Biochemist: How does an antibody hold a surface where aspartates and arginines sit beside hydrophobic stretches of helix? Covering a charge costs water contacts, and something has to compensate. The target is an actinomycete RNA polymerase sigma-24 subunit of the ECF subfamily.

Target sequence: MRVPGVEQERKEFADFYQRCRDNCLRAVLAATGDRALAEDLVAEAFARAWASWRKVSRHPAPAAWVVRTALNVRVSWWRRRRREIALDGHDLPRLDDDVRDVDQAMLAAIRRLPKRQREVIVLRVWLDLDTNTVADELGISPRTVAVHLSRATAALRAQFVPVTS

Starting antibody Fv: VH: QVQLVESGPEMRKPGESLKISCKTSGYNFRSYYIAWVRQLPGKGLQWMGIINHDGSDIRYHPSVQGHVTMSTDSSLTTAYLQWSSLKASDTGIYYCARRYGVGAFGMGFDSWGQGTLVTVSS VL: DIQLTQSPDSLAVSLGERATINCKSSQSLLYSDTKLDNLAWYQHKSGQPPKLLFFWAFFRRSGVSDRFSGSGSGTDFTLTIDNLQAEDVALYYCQHVGRYTSNFGQGTKLEIK

A model of the two together, with the target as the first chain:
Amino acid sequence: MRVPGVEQERKEFADFYQRCRDNCLRAVLAATGDRALAEDLVAEAFARAWASWRKVSRHPAPAAWVVRTALNVRVSWWRRRRREIALDGHDLPRLDDDVRDVDQAMLAAIRRLPKRQREVIVLRVWLDLDTNTVADELGISPRTVAVHLSRATAALRAQFVPVTS
Amino acid sequence: QVQLVESGPEMRKPGESLKISCKTSGYNFRSYYIAWVRQLPGKGLQWMGIINHDGSDIRYHPSVQGHVTMSTDSSLTTAYLQWSSLKASDTGIYYCARRYGVGAFGMGFDSWGQGTLVTVSS
Amino acid sequence: DIQLTQSPDSLAVSLGERATINCKSSQSLLYSDTKLDNLAWYQHKSGQPPKLLFFWAFFRRSGVSDRFSGSGSGTDFTLTIDNLQAEDVALYYCQHVGRYTSNFGQGTKLEIK
């Protein structure tokens, strides 16, 4: 069995990043509601994906791994990141600004959802993962995913139904 | 700020070639498909096709397939629509638009160019 | 393929009243697992590009007046404009937004009576 070289792995990762980075950022932004935080969390998650690329590249849904990793980054990382920003001032790496045009009404509506409903709809809608893949990533049953998704969509729809009297 | 700026109005005779452009700015060109939509005289909006940022994924509406060519230049963040041989029936307004999202959950065309008037007559 | 038929082709409504525009799809636009419909609504004013008003049939885009509402699911969809204002005079289109194909309805012209 042949093991790919480091240069091939770099090419594979670069292709993965280019294909998935913006959707991962939209998903994390939808789940967190904080643009600067979402950019930092996604950058960290992709760095971790590169560090574990052999494992991540074999994952059934690598983009879901990135989003879940971003959402699981802890307060201690955030504190370190804030110190690094203060030391450097304005030269910190930044992700592309292409997600600044995400619909603000949609972000607000998703933020009002319970946590599990937000996670399910973000993974299904932004990452286009089927119910079974979402279930595996979140550690819940496919039936539970379907319930959360149906409730999330109903709650979104209810926010825009005109009042009849 | 997302902008799509189209090339200016064109006048041509039947049989002539034409290439119009759609220059984008304010977003990551690699992240969105570009659609072309036309409005012929007395008609509504007609979807013509979509193309991704490097031209590797293209779909045409059957009514224009073989008649027009869509292309992109990623380094210029520009999409193009071209004819090798215009017909008088091509007279109309041509819009480029950014298609939001990929996959099953498209959210429409969220940003549009101002339109390019193409007039084809003898 | 999927065809969208709007009704009426044109309507005139008095200022301050309600305008109702219908869109019927030849096939269901509903995704069974998400319960979202792949339908968008646009406003197209003379001399301007089309403006996206709604996606998923019901979801009003940021910056669109809450006088506008979208409803329906499956094959039958409605755009409603309450308290009609002069600036609402336009052509209105529904659109099926598939993975590749993105056909429009024929359009509905809205005028002030």

Structural biologist: All the structures and outcomes here come from prediction, and none from an assay. H: and L: mark the antibody's heavy and light chains, each numbered sequentially, while unprefixed residues belong to the target. Every mutant is made from the current lead and compared with it.

Biochemist: What does L:Lys35Phe do?

Structural biologist: Predicted affinity increases, and this becomes the current lead. In CDR-L1, the lysine lies against Thr153. Phenylalanine extends that contact to Leu149 and Ser150 and keeps the backbone hydrogen bond to Arg157. A broad ring probably covers this uncharged helical patch better than a flexible, charged chain.

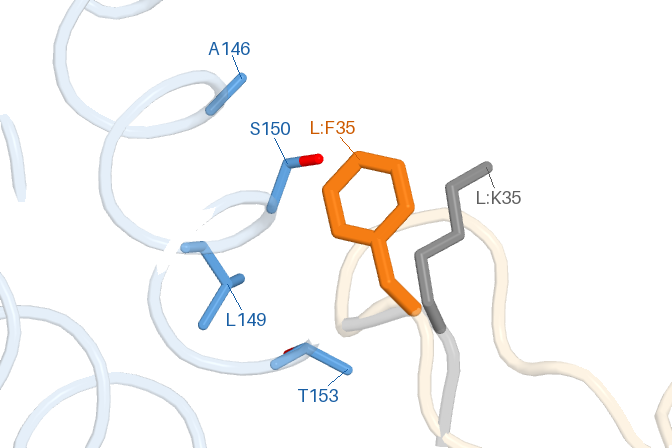
L:Lys35Phe near Leu149, Ser150 and Thr153, with the old side chain gray, the new one orange and target residues blue. Throughout, dashed lines are the polar contacts of just the one model drawn; the text counts only contacts that most of the models share.

Biochemist: And H:Tyr27Lys, in CDR-H1?

Structural biologist: It ranks about the same, so the lead stands. Tyrosine's contact with Asp98 gives way to a salt bridge with Asp96, while H:Tyr32 loses its packing against Arg26 and H:Ala104 against Trp126. The gains and losses may simply cancel.

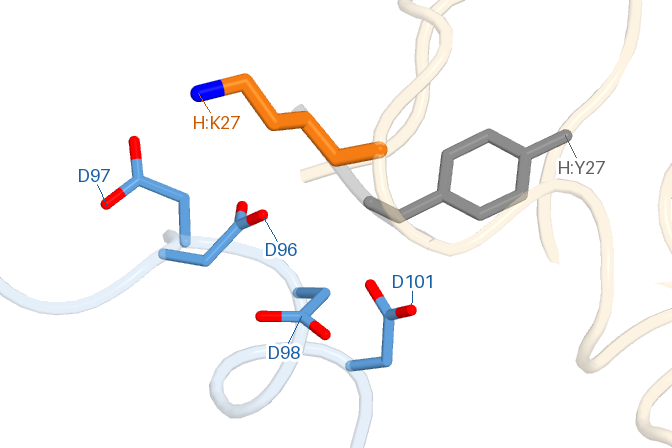
H:Tyr27Lys beside Asp96 and Asp98.

Biochemist: What about H:Met107Lys, in CDR-H3?

Structural biologist: That mutant is superior by the score and takes over as lead. Methionine touches Met106 and Trp126, whereas lysine forms a salt bridge with Asp101. The antibody shifts, and H:Tyr100 also gains a hydrogen bond to Asp101. Pairing that acid plausibly helps, though the rearrangement may contribute too.

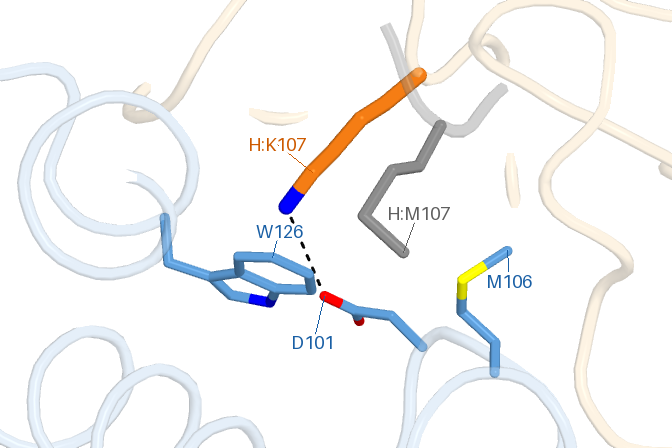
H:Met107Lys among Asp101, Met106 and Trp126.

Biochemist: Suppose we combine H:Arg98His, H:Gly103Leu and L:Phe35Asn.

Structural biologist: Predicted affinity decreases sharply. Histidine gives up the arginine's salt bridge with Asp98, and asparagine trades the ring's packing for a hydrogen bond to Ser150. Leucine reaches Arg124, and CDR-H3 gains backbone hydrogen bonds to Asp128 as the antibody moves. These apparently fail to cover the losses, but no single edit can be blamed.

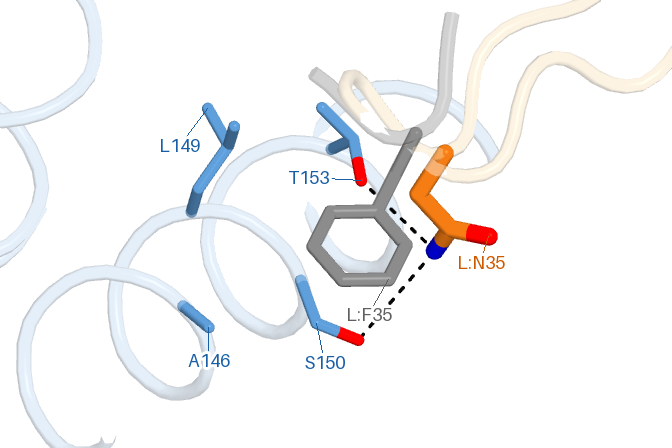
L:Phe35Asn facing Leu149, Ser150 and Thr153.

Biochemist: How about H:Asn28Thr, L:Phe35Gly and L:Arg99Lys?

Structural biologist: The mutant ranks far lower. Threonine lacks the asparagine's hydrogen bond to the Gln18 backbone. Glycine retains the backbone bond to Arg157 but has no side chain to cover the helix. Neither residue at L:99 holds a stable contact here, so I suspect the other two edits.

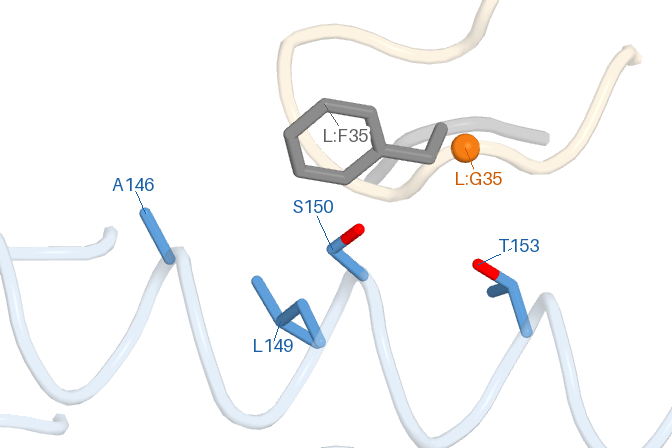
L:Phe35Gly opposite Leu149, Ser150 and Thr153.

Biochemist: What happens with L:Phe35Lys, L:Phe55Lys and L:Arg61Asp?

Structural biologist: The result is markedly inferior by the score. Lysine at L:35 no longer reaches Leu149, undoing an earlier gain. Framework position L:55 exchanges packing against Asp101 and Val102 for a salt bridge with Asp101. The new aspartate in CDR-L2 sits near Asp101 and Asp103, where repulsion could add to the cost.

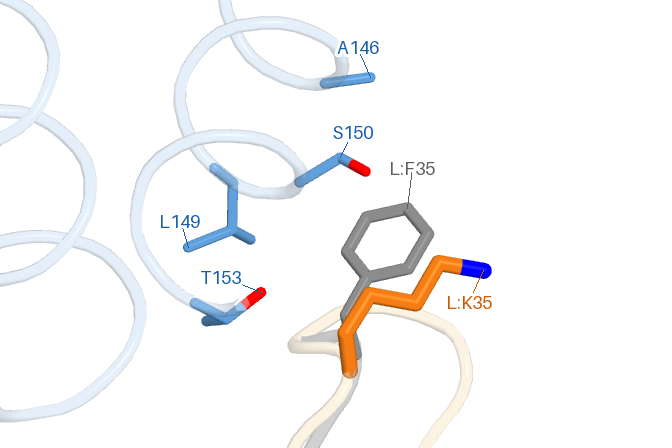
L:Phe35Lys alongside Leu149, Ser150 and Thr153.

Biochemist: And L:Ser62Thr by itself?

Structural biologist: It ranks lower. This CDR-L2 serine hydrogen-bonds to Arg100, while threonine only grazes the loop from Arg100 to Asp103. The bond between H:Tyr100 and Asp101 also disappears. In this setting, the added methyl may make the hydroxyl harder to position.

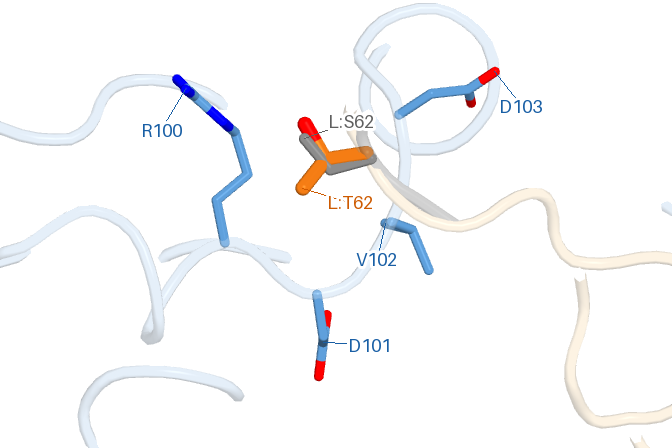
L:Ser62Thr by the loop from Arg100 to Asp103.

Biochemist: What comes of H:Val102Ile, L:Phe59Tyr and L:Arg61Val?

Structural biologist: Predicted affinity decreases steeply, and the complex cannot be placed reliably. In the lead, H:Val102 touches Asn23, L:Phe59 rests on Val102 and Met106, and L:Arg61 skims the acidic loop. A hydroxyl might be unwelcome at that nonpolar patch, but there are no dependable new contacts to check.

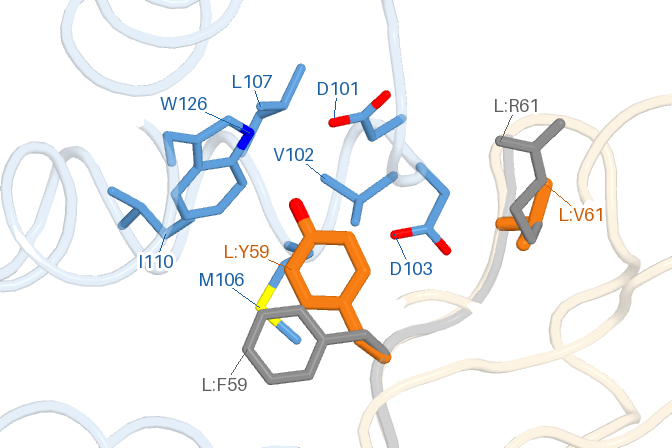
L:Phe59Tyr and L:Arg61Val, overlaid on the earlier pose, near Asp101, Val102, Asp103 and Met106.

Biochemist: Consider H:Tyr32Ala, L:Phe35Leu and L:Phe55Tyr.

Structural biologist: This ranks much lower, with no trustworthy binding arrangement. Alanine cannot supply the tyrosine's hydrogen bond to Arg26. The other edits alter the rings lying against Leu149 and Val102. Which change matters most remains unresolved.

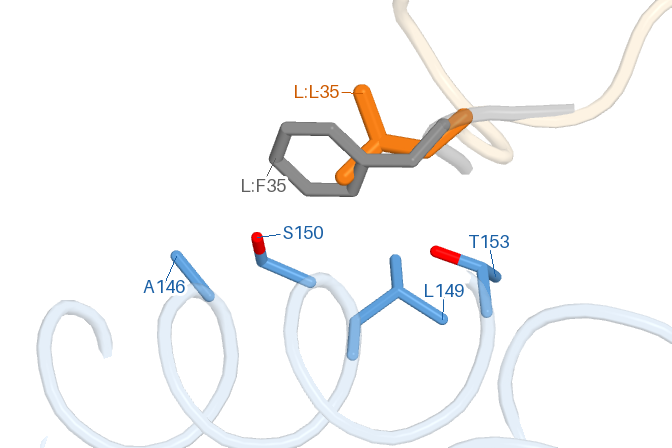
L:Phe35Leu with Leu149, Ser150 and Thr153.

Biochemist: How do H:Tyr32Arg, L:Thr34Leu and L:Arg61Ser fare?

Structural biologist: They are far inferior by the score, and the placement is again uncertain. Arginine would put a positive charge where tyrosine bonds to Arg26. Leucine adds bulk where threonine meets Arg124, and serine removes a positive charge near the acidic loop. Each is a possible liability, untested alone.

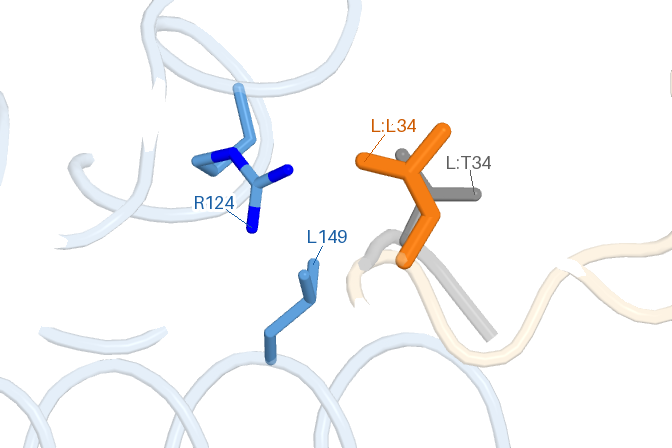
L:Thr34Leu near Arg124 and Leu149.

Biochemist: What about H:Tyr100Leu, L:Thr34Ala and L:Ser62Thr?

Structural biologist: The mutant ranks higher and is the new lead. Leucine in CDR-H3 keeps the contact with Arg26 but drops the hydrogen bond to Asp101. Alanine only brushes Arg124, and threonine leans on Arg100 in place of serine's hydrogen bond. Elsewhere, H:Tyr32 gains a hydrogen bond to Asp22, and H:Arg30 meets Gln18. Smaller side chains may let CDR-H1 settle better. Since L:Ser62Thr alone is unfavorable, its partners either outweigh it or change its effect.

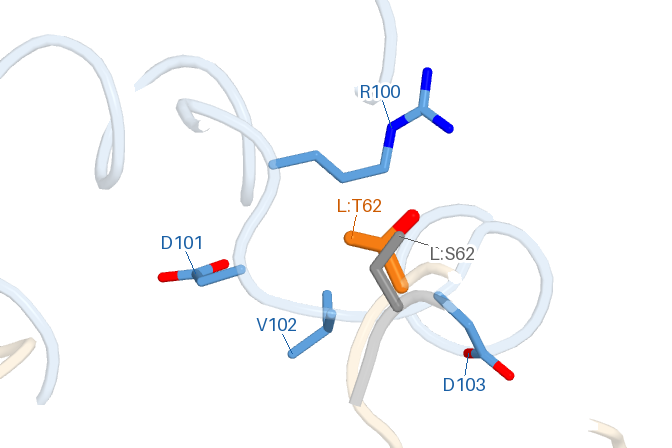
L:Ser62Thr next to Arg100, Asp101, Val102 and Asp103.

Biochemist: And H:Gly26Arg, H:Phe105Gly and L:Phe58Trp?

Structural biologist: Predicted affinity increases, so all three carry forward. Tryptophan in CDR-L2 keeps phenylalanine's contacts with Met106, Leu156 and Arg157, and adds Phe160 and Val161. Glycine gives up packing on Arg124, Val125 and Asp128, while H:26 has no lasting contact either way. L:Tyr31 and L:Asp33 gain hydrogen bonds to Asp128 and Thr131, respectively, although L:Asp37 loses its salt bridge with Arg157. Wider hydrophobic coverage is an attractive explanation, but tryptophan's share is not isolated.

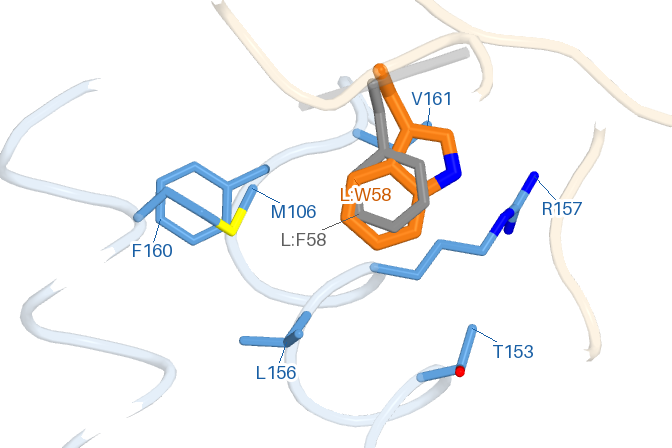
L:Phe58Trp against Met106, Leu156, Arg157, Phe160 and Val161.

Biochemist: What does H:Asp110Phe do in CDR-H3?

Structural biologist: It is inferior by the score. The aspartate lies at the edge of contact with Arg26. Phenylalanine settles against Asp101, and L:Arg61 loses its packing and hydrogen bond to that residue. The ring seems to displace a more suitable polar partner.

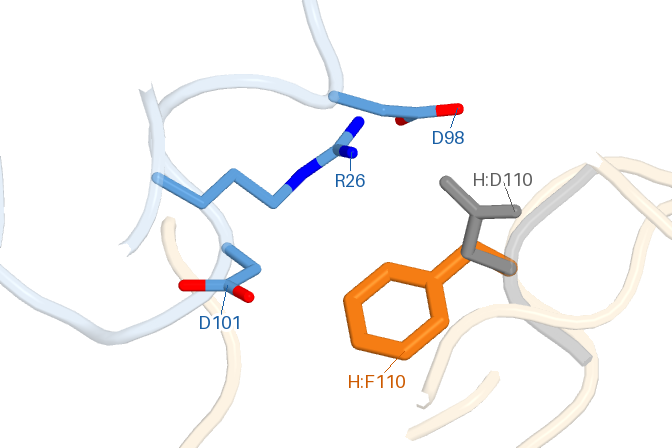
H:Asp110Phe near Arg26 and Asp101.

Biochemist: And the reversion H:Leu100Tyr?

Structural biologist: Predicted affinity decreases substantially. Leucine now only brushes Arg26 and Asp101. Tyrosine presses against both and restores the hydrogen bond to Asp101, but H:Lys107 and L:Arg61 lose their packing on that acid, and H:Val102 loses Leu127. I infer that, in this lead, the ring crowds its neighbors and costs more than its bond returns.

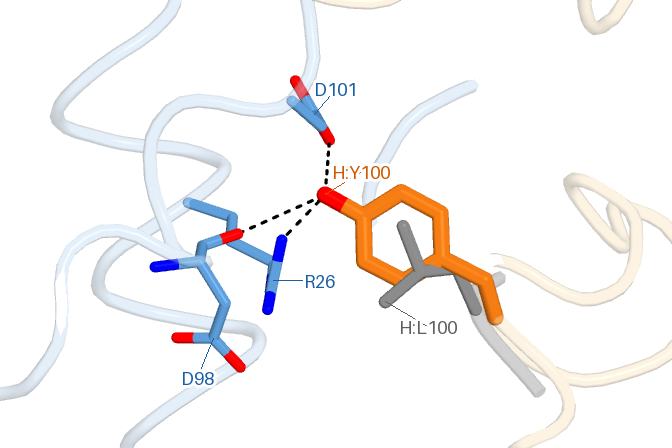
H:Leu100Tyr beside Arg26 and Asp101.

Biochemist: How does H:Lys107Pro compare?

Structural biologist: It ranks far lower, and no convincing complex emerges. The lysine lies against Trp126 and pairs with Asp101. Proline has neither the reach nor the charge, and its constrained backbone could also distort CDR-H3.

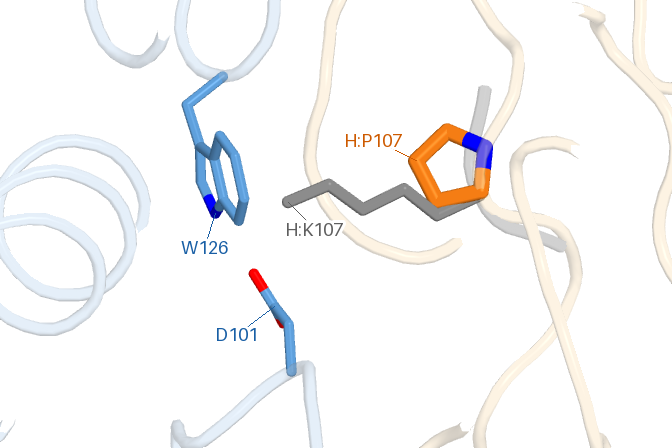
H:Lys107Pro, overlaid on the earlier pose, with Asp101 and Trp126.

Biochemist: What about L:Arg99Lys alone, in CDR-L3?

Structural biologist: Predicted affinity is essentially unchanged, and the lead stays. Arginine forms a salt bridge with Asp128 in this lead, whereas lysine finds no stable partner. That bridge apparently contributes little, perhaps because Asp128 has other partners.

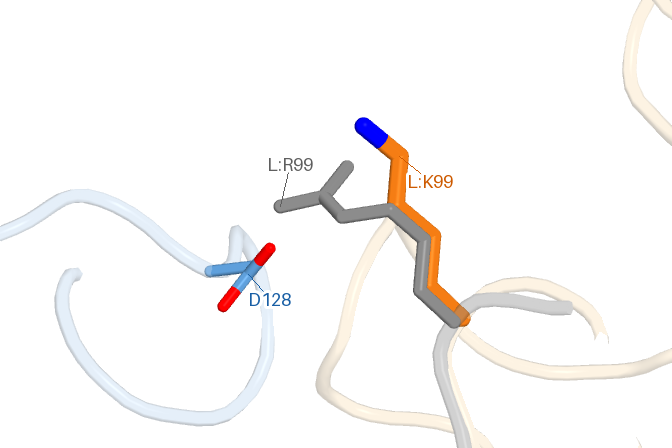
L:Arg99Lys near Asp128.

Biochemist: And H:Asn28Ile, H:Gly103Asn and L:Thr62Ile?

Structural biologist: The combination is greatly inferior by the score. At H:28, packing on Gln18 and Arg21 replaces the hydrogen bond to the Gln18 backbone. Isoleucine at L:62 extends contact from Arg100 to Val102 and Asp103. Where glycine grazes Asp128, asparagine makes no firm contact, and neighboring H:Val102 loses Leu127 and Asp128. A disturbed CDR-H3 or nonpolar groups covering charges could be responsible.

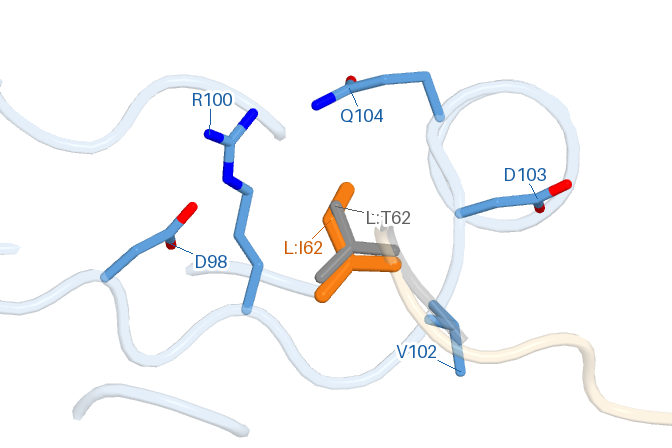
L:Thr62Ile by Arg100, Val102 and Asp103.

Biochemist: Which design is best overall?

Structural biologist: The one carrying H:Gly26Arg, H:Tyr100Leu, H:Phe105Gly, H:Met107Lys, L:Thr34Ala, L:Lys35Phe, L:Phe58Trp and L:Ser62Thr. It ranks far higher than the start, and its interface is predicted with confidence.

Final design: VH: QVQLVESGPEMRKPGESLKISCKTSRYNFRSYYIAWVRQLPGKGLQWMGIINHDGSDIRYHPSVQGHVTMSTDSSLTTAYLQWSSLKASDTGIYYCARRLGVGAGGKGFDSWGQGTLVTVSS VL: DIQLTQSPDSLAVSLGERATINCKSSQSLLYSDAFLDNLAWYQHKSGQPPKLLFFWAWFRRTGVSDRFSGSGSGTDFTLTIDNLQAEDVALYYCQHVGRYTSNFGQGTKLEIK

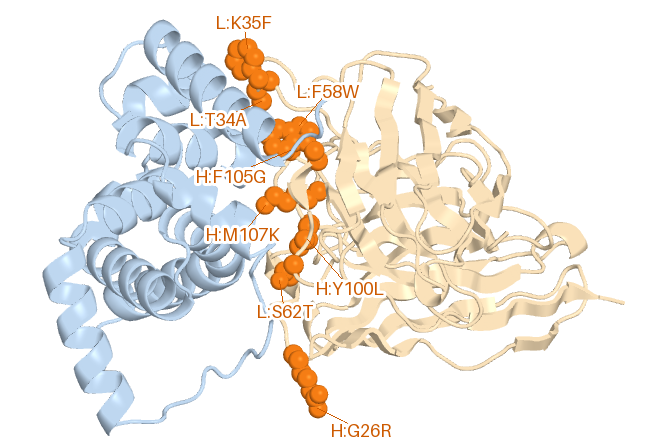
The whole final complex, with the target pale blue, the antibody pale orange and side chains that differ from the start as orange spheres.

Biochemist: So what does this target want from a binder?

Structural biologist: The predictions favor aromatic side chains on the hydrophobic patches. L:Phe35 over Leu149, Ser150 and Thr153 has direct support from a single edit. L:Trp58 spans Met106, Leu156 and Phe160, while L:Phe55, L:Trp56 and L:Phe59 between them cover Val102, Met106, Val125 and Trp126, though their individual contributions are less certain.

The acidic loop suits long, positive side chains, above all H:Lys107 at Asp101, joined by L:Arg61 there and L:Arg60 at Asp103. In the model, H:Asn28 and H:Tyr32 add hydrogen bonds to Gln18, Asp22 and Arg26, and L:Asp33 pairs with Arg124.

The predictions argue against crowding Asp101 with rings at H:100 or H:110, and against proline at H:107. Combinations that replace L:Phe35, H:Tyr32, H:Asn28 or H:Gly103 also fare badly, although the blame is shared. An extra salt bridge or hydrogen bond is not enough by itself, and is best sought where the neighboring contacts can stay intact.